# Shaping a nanobody interface against the tail terminator

This site on the tail terminator posed a problem of mixed chemistry. Its loops and helices set proline, valine, methionine and leucine among charged and amide side chains, so a binder had to cover nonpolar surface while offering partners to the polar groups it shielded from water.

Target sequence: MFAYHAQVVRDWLDENMPVRVSTDVPKTRPAQLITIDSAPISSGYSGAKARVLARRRLIIYSWGANELDAYNLIEQTREWLLKLPGKGRGVHAVDIAGEPARRDDIESETRRFVMTVDVVMRSNP

Starting nanobody sequence: QLQLVESGGGLVQAGGSMRLSCAASRNIINSAVGWHRQAPGKQRELVAKIDSVGTKYADSVKGRFTISRDNTKNTVYLQMNSLKVEDTAVYYCAAWLSAEGQYYWGQGTQVTVSS

Co-folded model of the target and the binder:
């Protein structure tokens, strides 16, 4: 069984960062926020390896009042994600598949950065 | 430069109450602020955090601990009720200053809960 990767990452970041971390955009948004979406991935493992390892993709946004705030937040998020493997959370590796890039939210006119993260999940026995 | 100074720790009997304070040297009204704790031989863990829209708590302290802030004093509080021996730890406050891209941590205050 593989743990739900979005929940594992949300919990890790929420436990280690003072900012709010969510899997959706809350109705009342704090000035600084991290949101996490699951995304499909076309690459994975086959054969016996697929029983013990799975590659999962996340799209992670940082939200800030201005460009620098959002940038600083996504970079700190990236640093914490790279520390996640080997912490007993079922995560074997973290790959930054898409480095942080500016992606403002047009509807709210909020400054955002986005990065794409692949996590290699290890199954529980 | 932000300095965070925790105070209010000490020895307390199980079932008792204690209030921790985290005094900031600058205005932190728009900062996300959290309390963490580290027990001997254990990893540091989040206890509670507060931002502009609300609070969040670790499951182990929900209903017993309350985080709050007084913006006129640049101070964040952790009210701890119904204390258990398992709450024994060094408690740290932390604040994220987004414009600087840095976490700031206090020196910590010891809380010891005796049975």
């Amino acid at each position: 069984m593989f743990a739900y990767h979005a929940q594992v990452v949300r919990d890790w970041l929420d436990e280690n960062m003072p900012v709010r971390v969510s899997t959706d955009v809350p109705k009342t948004r704090p000035a600084q926020l991290i949101t996490i979406d699951s995304a499909p991935i076309s690459s994975g493992y086959s054969g016996a390896k697929a029983r013990v390892l799975a590659r999962r993709r996340l799209i992670i946004y940082s939200w800030g009042a201005n460009e620098l705030d959002a940038y600083n937040l996504i970079e700190q998020t990236r640093e914490w994600l790279l520390k996640l493997p080997g912490k007993g959370r079922g995560v074997h590796a973290v790959d930054i598949a898409g480095e942080p890039a500016r992606r403002d939210d047009i509807e709210s006119e909020t400054r955002r950065f986005v990065m794409t993260v692949d996590v290699v999940m290890r199954s529980n026995p | 430069q932000l300095q965070l100074v925790e105070s209010g720790g000490g020895l307390v009997q199980a079932g008792g109450s204690m209030r921790l304070s985290c005094a900031a040297s600058r205005n932190i009204i728009n900062s996300a602020v959290g309390w963490h704790r580290q027990a001997p031989g254990k990893q540091r863990e989040l206890v509670a955090k507060i931002d502009s829209v609300g609070t969040k708590y670790a499951d182990s302290v929900k209903g017993r601990f309350t985080i709050s802030r007084d913006n006129t004093k640049n101070t964040v509080y952790l009210q701890m009720n119904s204390l258990k021996v398992e709450d024994t730890a060094v408690y740290y406050c932390a604040a994220w200053l987004s414009a600087e891209g840095q976490y700031y941590w206090g020196q910590g205050t010891q809380v010891t809960v005796s049975s």

All structures and outcomes here were computed, and none was tested in the laboratory. Numbering ran sequentially along each chain, without an antibody scheme. At each step, a script made swaps in the working design, the best nanobody so far.

## Around the target's P18 and the neighbouring helices

Step 1 swapped G to E at position 34 and K to Q at position 56. The glycine had grazed target P18, and the lysine had sat near the similarly charged target R10. The pair was predicted to destabilize the complex severely, and no reliable binding geometry emerged. Glutamate may have crowded the proline, outweighing any relief of charge repulsion.

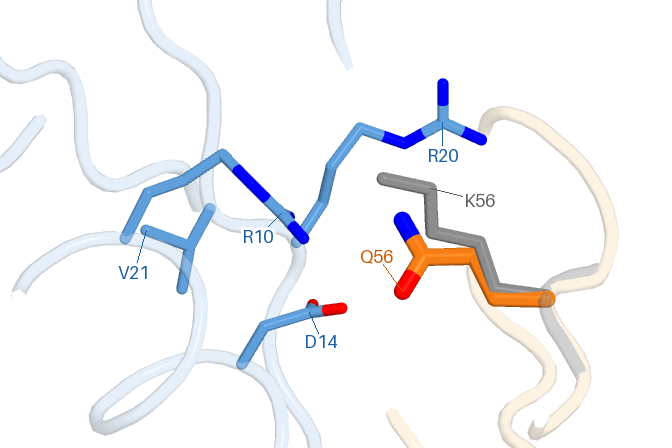
K to Q at position 56, overlaid on the earlier pose, with the old side chain gray, the new one orange and target R10, D14, R20 and V21 blue. The close-ups each come from a single predicted structure, whose polar contacts are dashed; the text follows the consensus of the predictions, so the two can differ.

Step 2 made two CDR3 swaps, W to I at position 96 and G to L at position 101. The tryptophan had covered target P18, V19, N72, L73 and Q76 and hydrogen-bonded to Q32, while the glycine had skimmed target N72 and Q76. By the model, binding became far less likely. The variant could not be placed confidently, perhaps because isoleucine could not replace the broad ring.

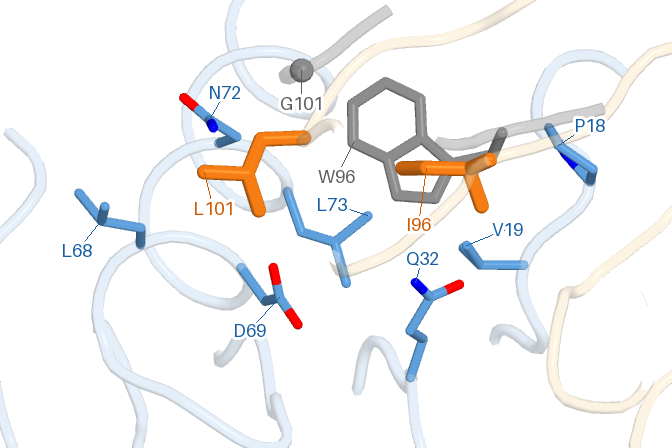
W to I at position 96 and G to L at position 101, with target P18, V19, Q32, N72 and L73.

Step 3 swapped V to T at position 33 and A to G at position 99. The valine had brushed target P18, and the alanine's backbone had hydrogen-bonded to target D69 and N72. The swaps were expected to enhance affinity, and both were carried forward. Binder T33 remained peripheral, and G99 kept only the bond to target D69. Target Q32 exchanged binder W96 for the backbones of N30 and A32 as bonding partners, while binder V53 reached target R20. Glycine's flexibility may have let the loops resettle, though neither swap was tested alone.

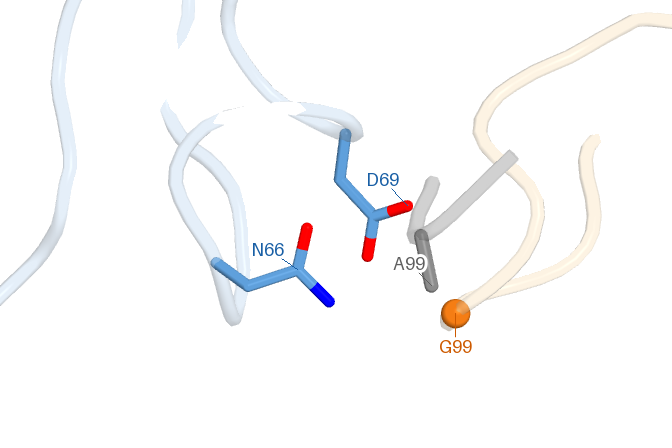
A to G at position 99 near target N66 and D69, with the old binder overlaid on the new pose.

Step 4 combined T to V at position 33, beside target P18, with Y to F at position 103, whose ring had rested on target M17, P18 and Q76. Predicted stability was essentially unchanged, and the working design stayed. Binder F103 held target M17 and P18 but not Q76. The hydroxyl may have been dispensable, or the swaps may have offset each other.

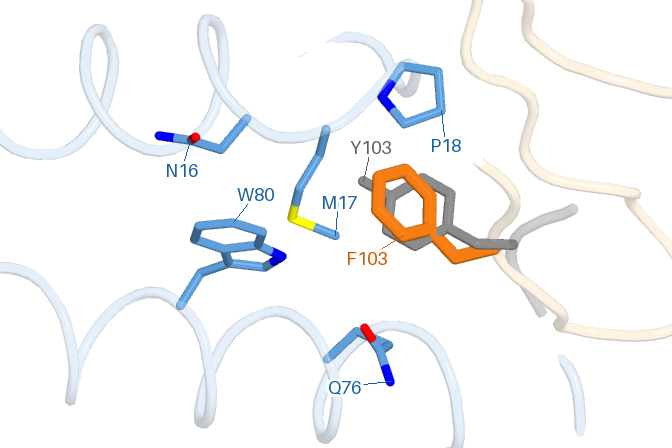
Y to F at position 103, with target M17, P18, Q76 and W80.

## The target's T28 to Q32 loop and its surroundings

Step 5 swapped V to F at position 53, where CDR2 had lain against target R20, T28 and P30. Affinity was expected to fall sharply. No dependable pose remained, suggesting that the ring was too bulky for this spot.

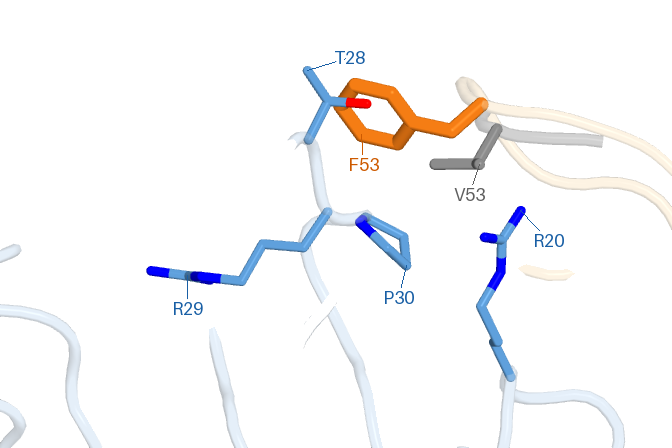
V to F at position 53, with target R20, T28, R29 and P30.

Step 6 introduced S to H at position 31 and S to E at position 98. The first serine had grazed target Q32, and the second had hydrogen-bonded to it. The variant was less likely to bind, by the model, and its placement was uncertain. Repulsion between the new glutamate and target D69 was one possible cause.

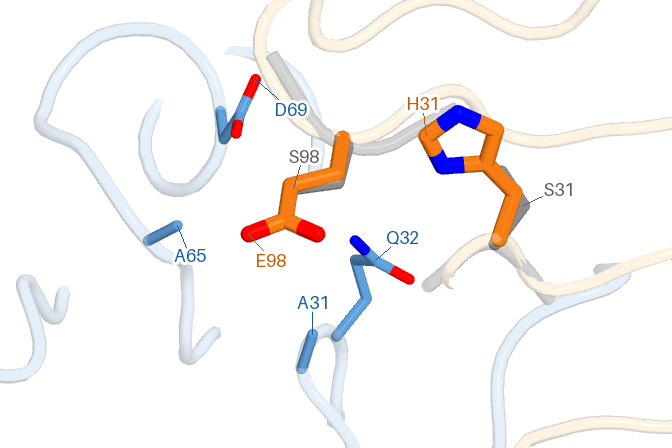
S to H at position 31 and S to E at position 98, with target A31, Q32, A65 and D69.

Step 7 swapped V to E at position 53, replacing the side chain that met target R20, T28 and P30. This was predicted to destabilize the complex. Glutamate lay along target T28, R29 and P30 without forming a salt bridge, and CDR1 lost its backbone bonds to target Q32. The charge probably gave up some hydration for little return.

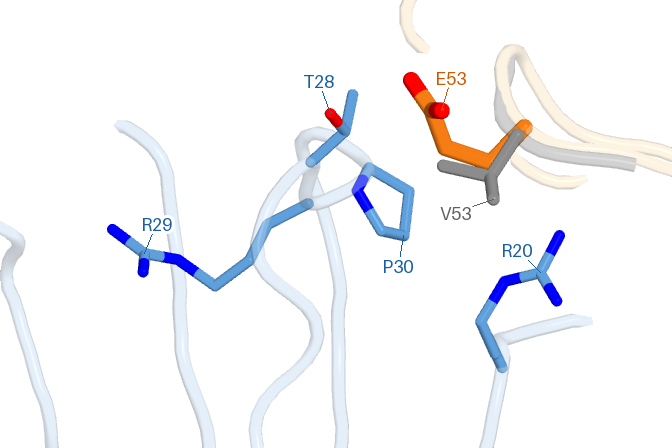
V to E at position 53, with target R20, T28, R29 and P30.

Step 8 paired W to L at position 96 with S to Y at position 98. The tryptophan had spanned target V19, Q32, N72, L73 and Q76, and the serine had bonded to target Q32. A large loss of affinity was predicted, with no convincing pose. Either lost ring surface or crowding by the tyrosine could have been responsible.

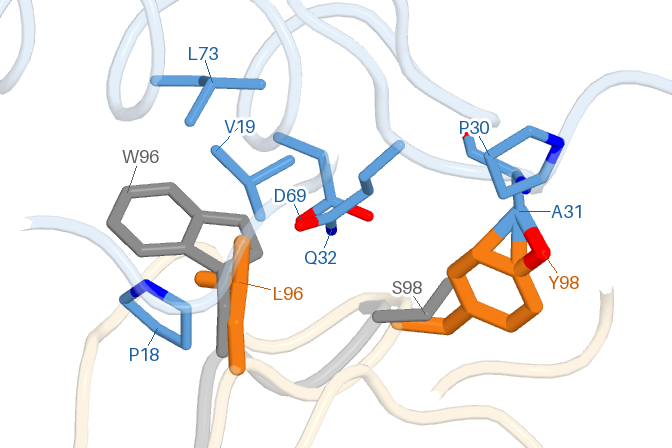
W to L at position 96 and S to Y at position 98, with target V19, Q32, D69 and L73.

Step 9 swapped S to F at position 52, at the fringe of target P30, and G to D at position 101, whose backbone had bonded to target D69 and N72. The model made binding much less likely and found no settled arrangement. Aspartate may have repelled target D69, or phenylalanine may have crowded the loop.

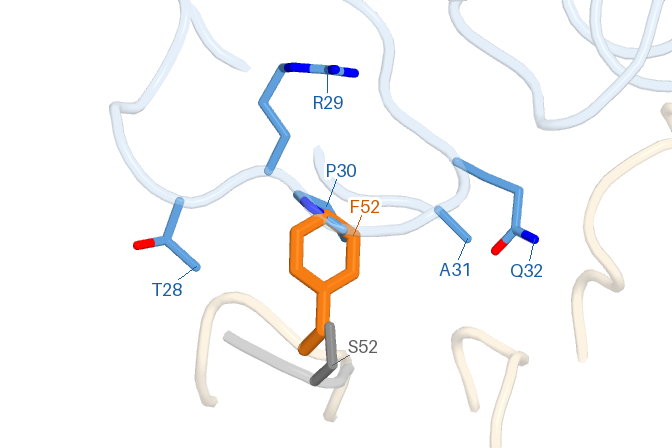
S to F at position 52, overlaid on the earlier pose, with target T28 through Q32.

Step 10 brought A to Y at position 32 and G to E at position 54. The alanine had touched target V19 and bonded through its backbone to target Q32, while the glycine had brushed target R20. The swaps were predicted to destabilize the complex greatly. No reliable pose survived, plausibly because tyrosine needed more room than alanine.

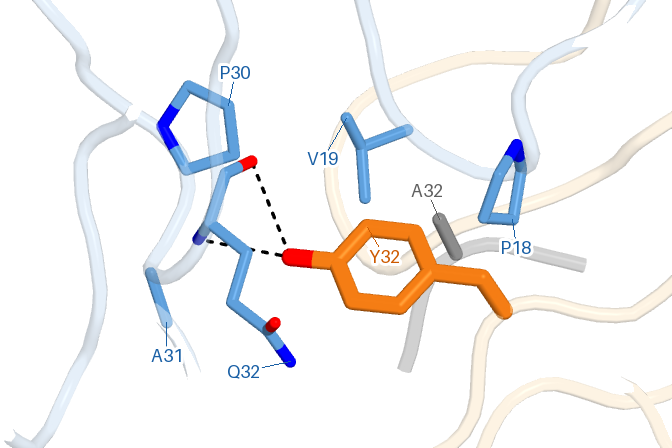
A to Y at position 32, with target P18, V19, P30 and Q32.

Step 11 swapped N to T at position 30 and A to F at position 32. Both old residues had made backbone bonds to target Q32, and the alanine had also met target V19. Expected affinity dropped steeply, and the geometry was unresolved. Bulk at position 32 was again a suspect, though not an isolated one.

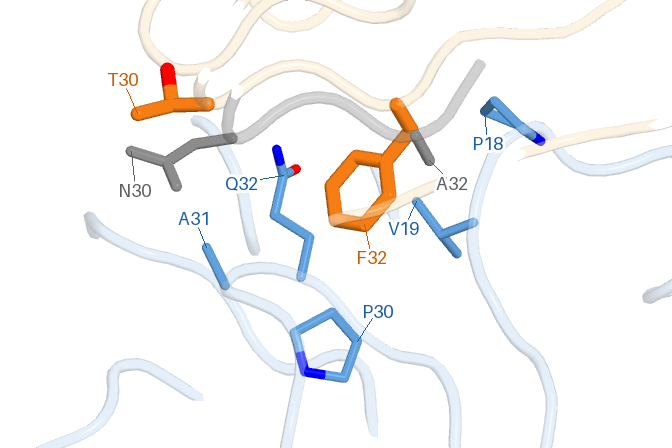
N to T at position 30 and A to F at position 32, with target P18, V19, A31 and Q32.

Step 12 combined S to D at position 52 with W to Y at position 96. The serine had scarcely reached target P30, whereas the tryptophan had covered target V19, Q32, N72, L73 and Q76. The pair was predicted to stabilize the complex and entered the working design. Binder D52 settled against target P30 and hydrogen-bonded to the backbone of A31. Binder Y96 kept much of the ring packing and bonded to the backbones of target D69 and L73. These gains apparently outweighed backbone bonds lost elsewhere, but the credit could not be divided.

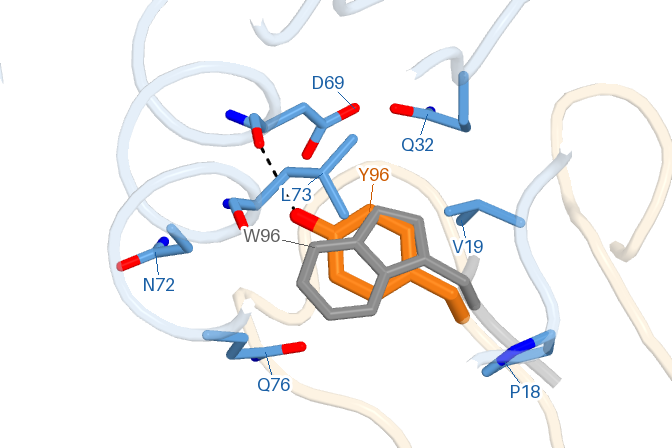
W to Y at position 96, with target V19, Q32, D69, N72 and L73.

Step 13 swapped V to L at position 53, still seated on target R20, T28 and P30. It was expected to reduce affinity substantially. Leucine kept those partners and added target P26, but binder D52 lost its hold on target P30 and A31. The longer side chain seemed to gain reach at its neighbour's expense.

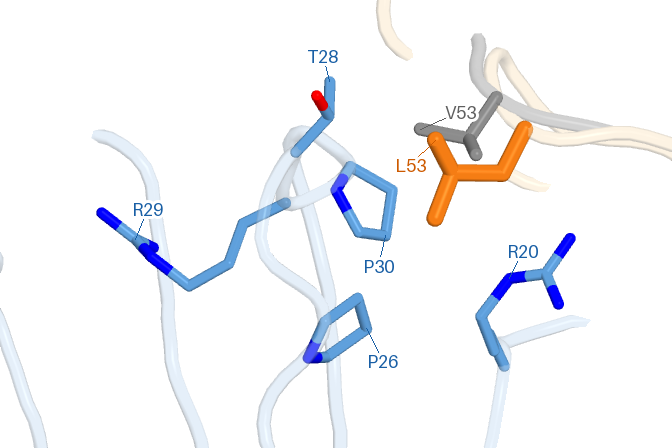
V to L at position 53, with target R20, P26, T28 and P30.

## The target's M17 to R20 stretch and the helix beside CDR3

Step 14 swapped A to G at position 32, removing a methyl group that had rested on target P18 and V19. By the model, the variant was far less likely to bind. Glycine hardly reached either residue, suggesting that the methyl had filled a small but important space.

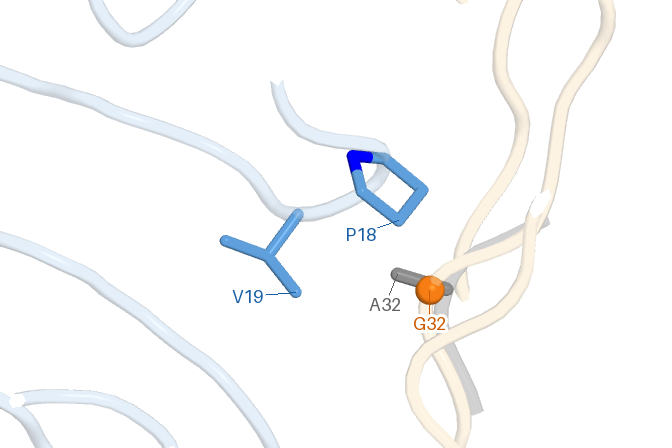
A to G at position 32, with target P18 and V19.

Step 15 tried A to M at position 32, at the same contact with target P18 and V19. Strong destabilization was predicted, and the nanobody had no trustworthy placement. Even a flexible nonpolar side chain appeared too large here.

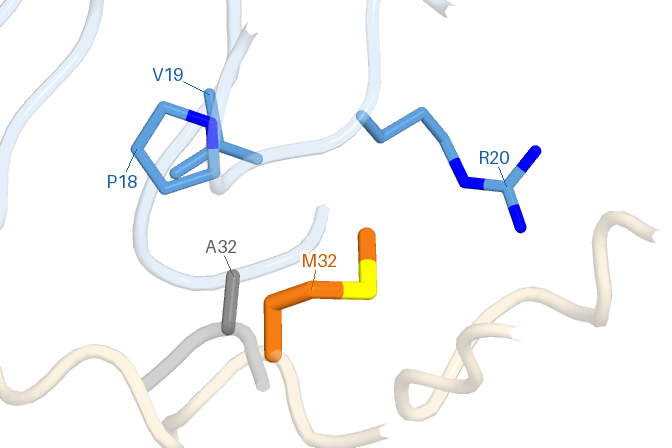
A to M at position 32, with target P18, V19 and R20.

Step 16 swapped D to G at position 51 and G to A at position 101. The aspartate had formed a salt bridge with target R20, and the glycine's backbone had bonded to target Q76. Together they were expected to reduce affinity greatly. No clear pose emerged, possibly owing to the lost charge pair or a less flexible CDR3.

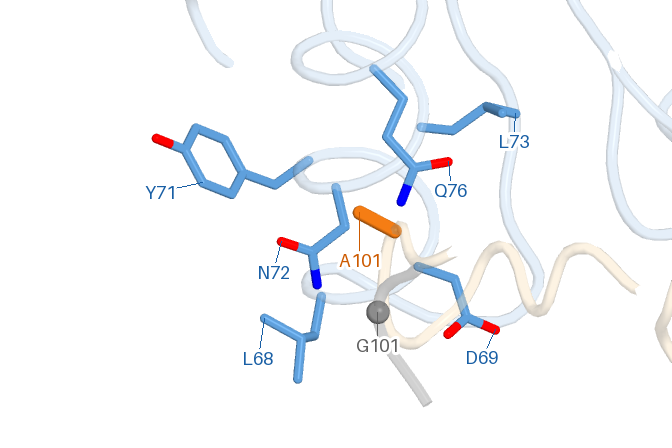
G to A at position 101, overlaid on the earlier pose, with target D69, N72, L73 and Q76.

Step 17 made the single swap Y to F at position 103, where tyrosine had contacted target M17, P18 and Q76. The model rated binding more likely, and the swap was kept. Phenylalanine retained those partners and added target L73, while binder N30 reached target A65. The less polar ring probably suited this largely nonpolar patch. In step 4, the accompanying swap or the different surroundings, including binder W96, may have masked the benefit.

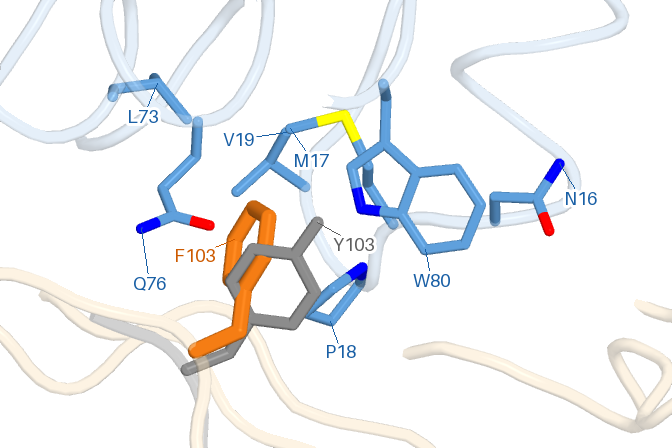
Y to F at position 103, with target M17, P18, L73 and Q76.

Step 18 swapped G to A at position 99 and F to Y at position 103. The glycine's backbone had bonded to target D69, and the ring had covered target M17, P18, L73 and Q76. The pair was predicted to destabilize the complex heavily. Binder A99 made no consistent contact, Y103 kept only target M17 and P18, and binder N30 and V53 lost some packing. The added methyl and hydroxyl may have shifted how the nanobody sat.

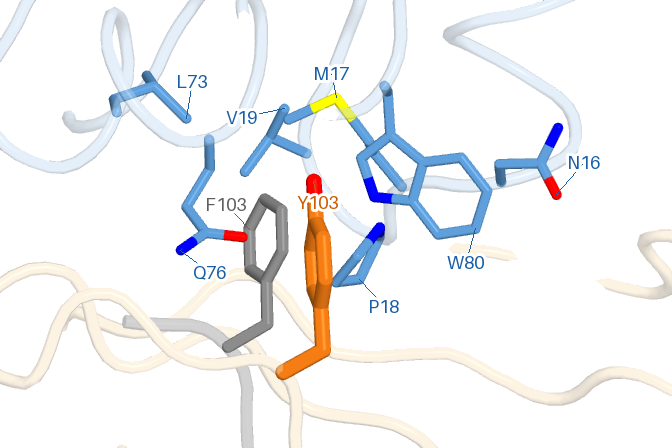
F to Y at position 103, with target M17, P18, L73 and Q76.

## The interface as a whole

The best design came from step 17 and carried T33, D52, Y96, G99 and F103. By the model it was far more likely to bind than the starting nanobody, although confidence in its interface was only moderate.

Final sequence: QLQLVESGGGLVQAGGSMRLSCAASRNIINSATGWHRQAPGKQRELVAKIDDVGTKYADSVKGRFTISRDNTKNTVYLQMNSLKVEDTAVYYCAAYLSGEGQFYWGQGTQVTVSS

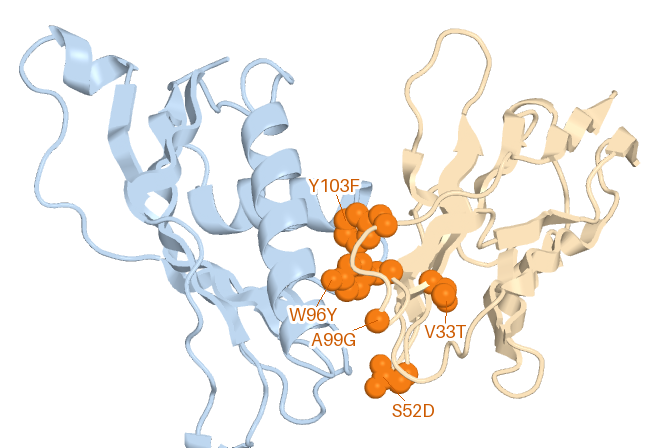
The final complex, with the target pale blue, the binder pale orange and side chains that differ from the start as orange spheres.

The predictions favored aromatic CDR3 residues over the target's nonpolar surface: phenylalanine at binder position 103, and tyrosine at 96, where it could also bond to the target backbone. Position 32 called for alanine, neither smaller nor larger, and position 53 for compact valine. Around these, binder D51 paired with target R20, D52 bonded to the backbone of target A31, and N30 met target A31, Q32 and A65. Binder K49, never varied, engaged target D14 and the nearby backbone.

Beside target D69 and its helix, the predictions favored small binder residues, namely S98, G99 and G101. They argued against bulk or negative charge there, and against aliphatic side chains at position 96, although that evidence came only from paired swaps. The clearest things to avoid, supported by single swaps, were resizing position 32 and putting a longer or charged side chain at position 53.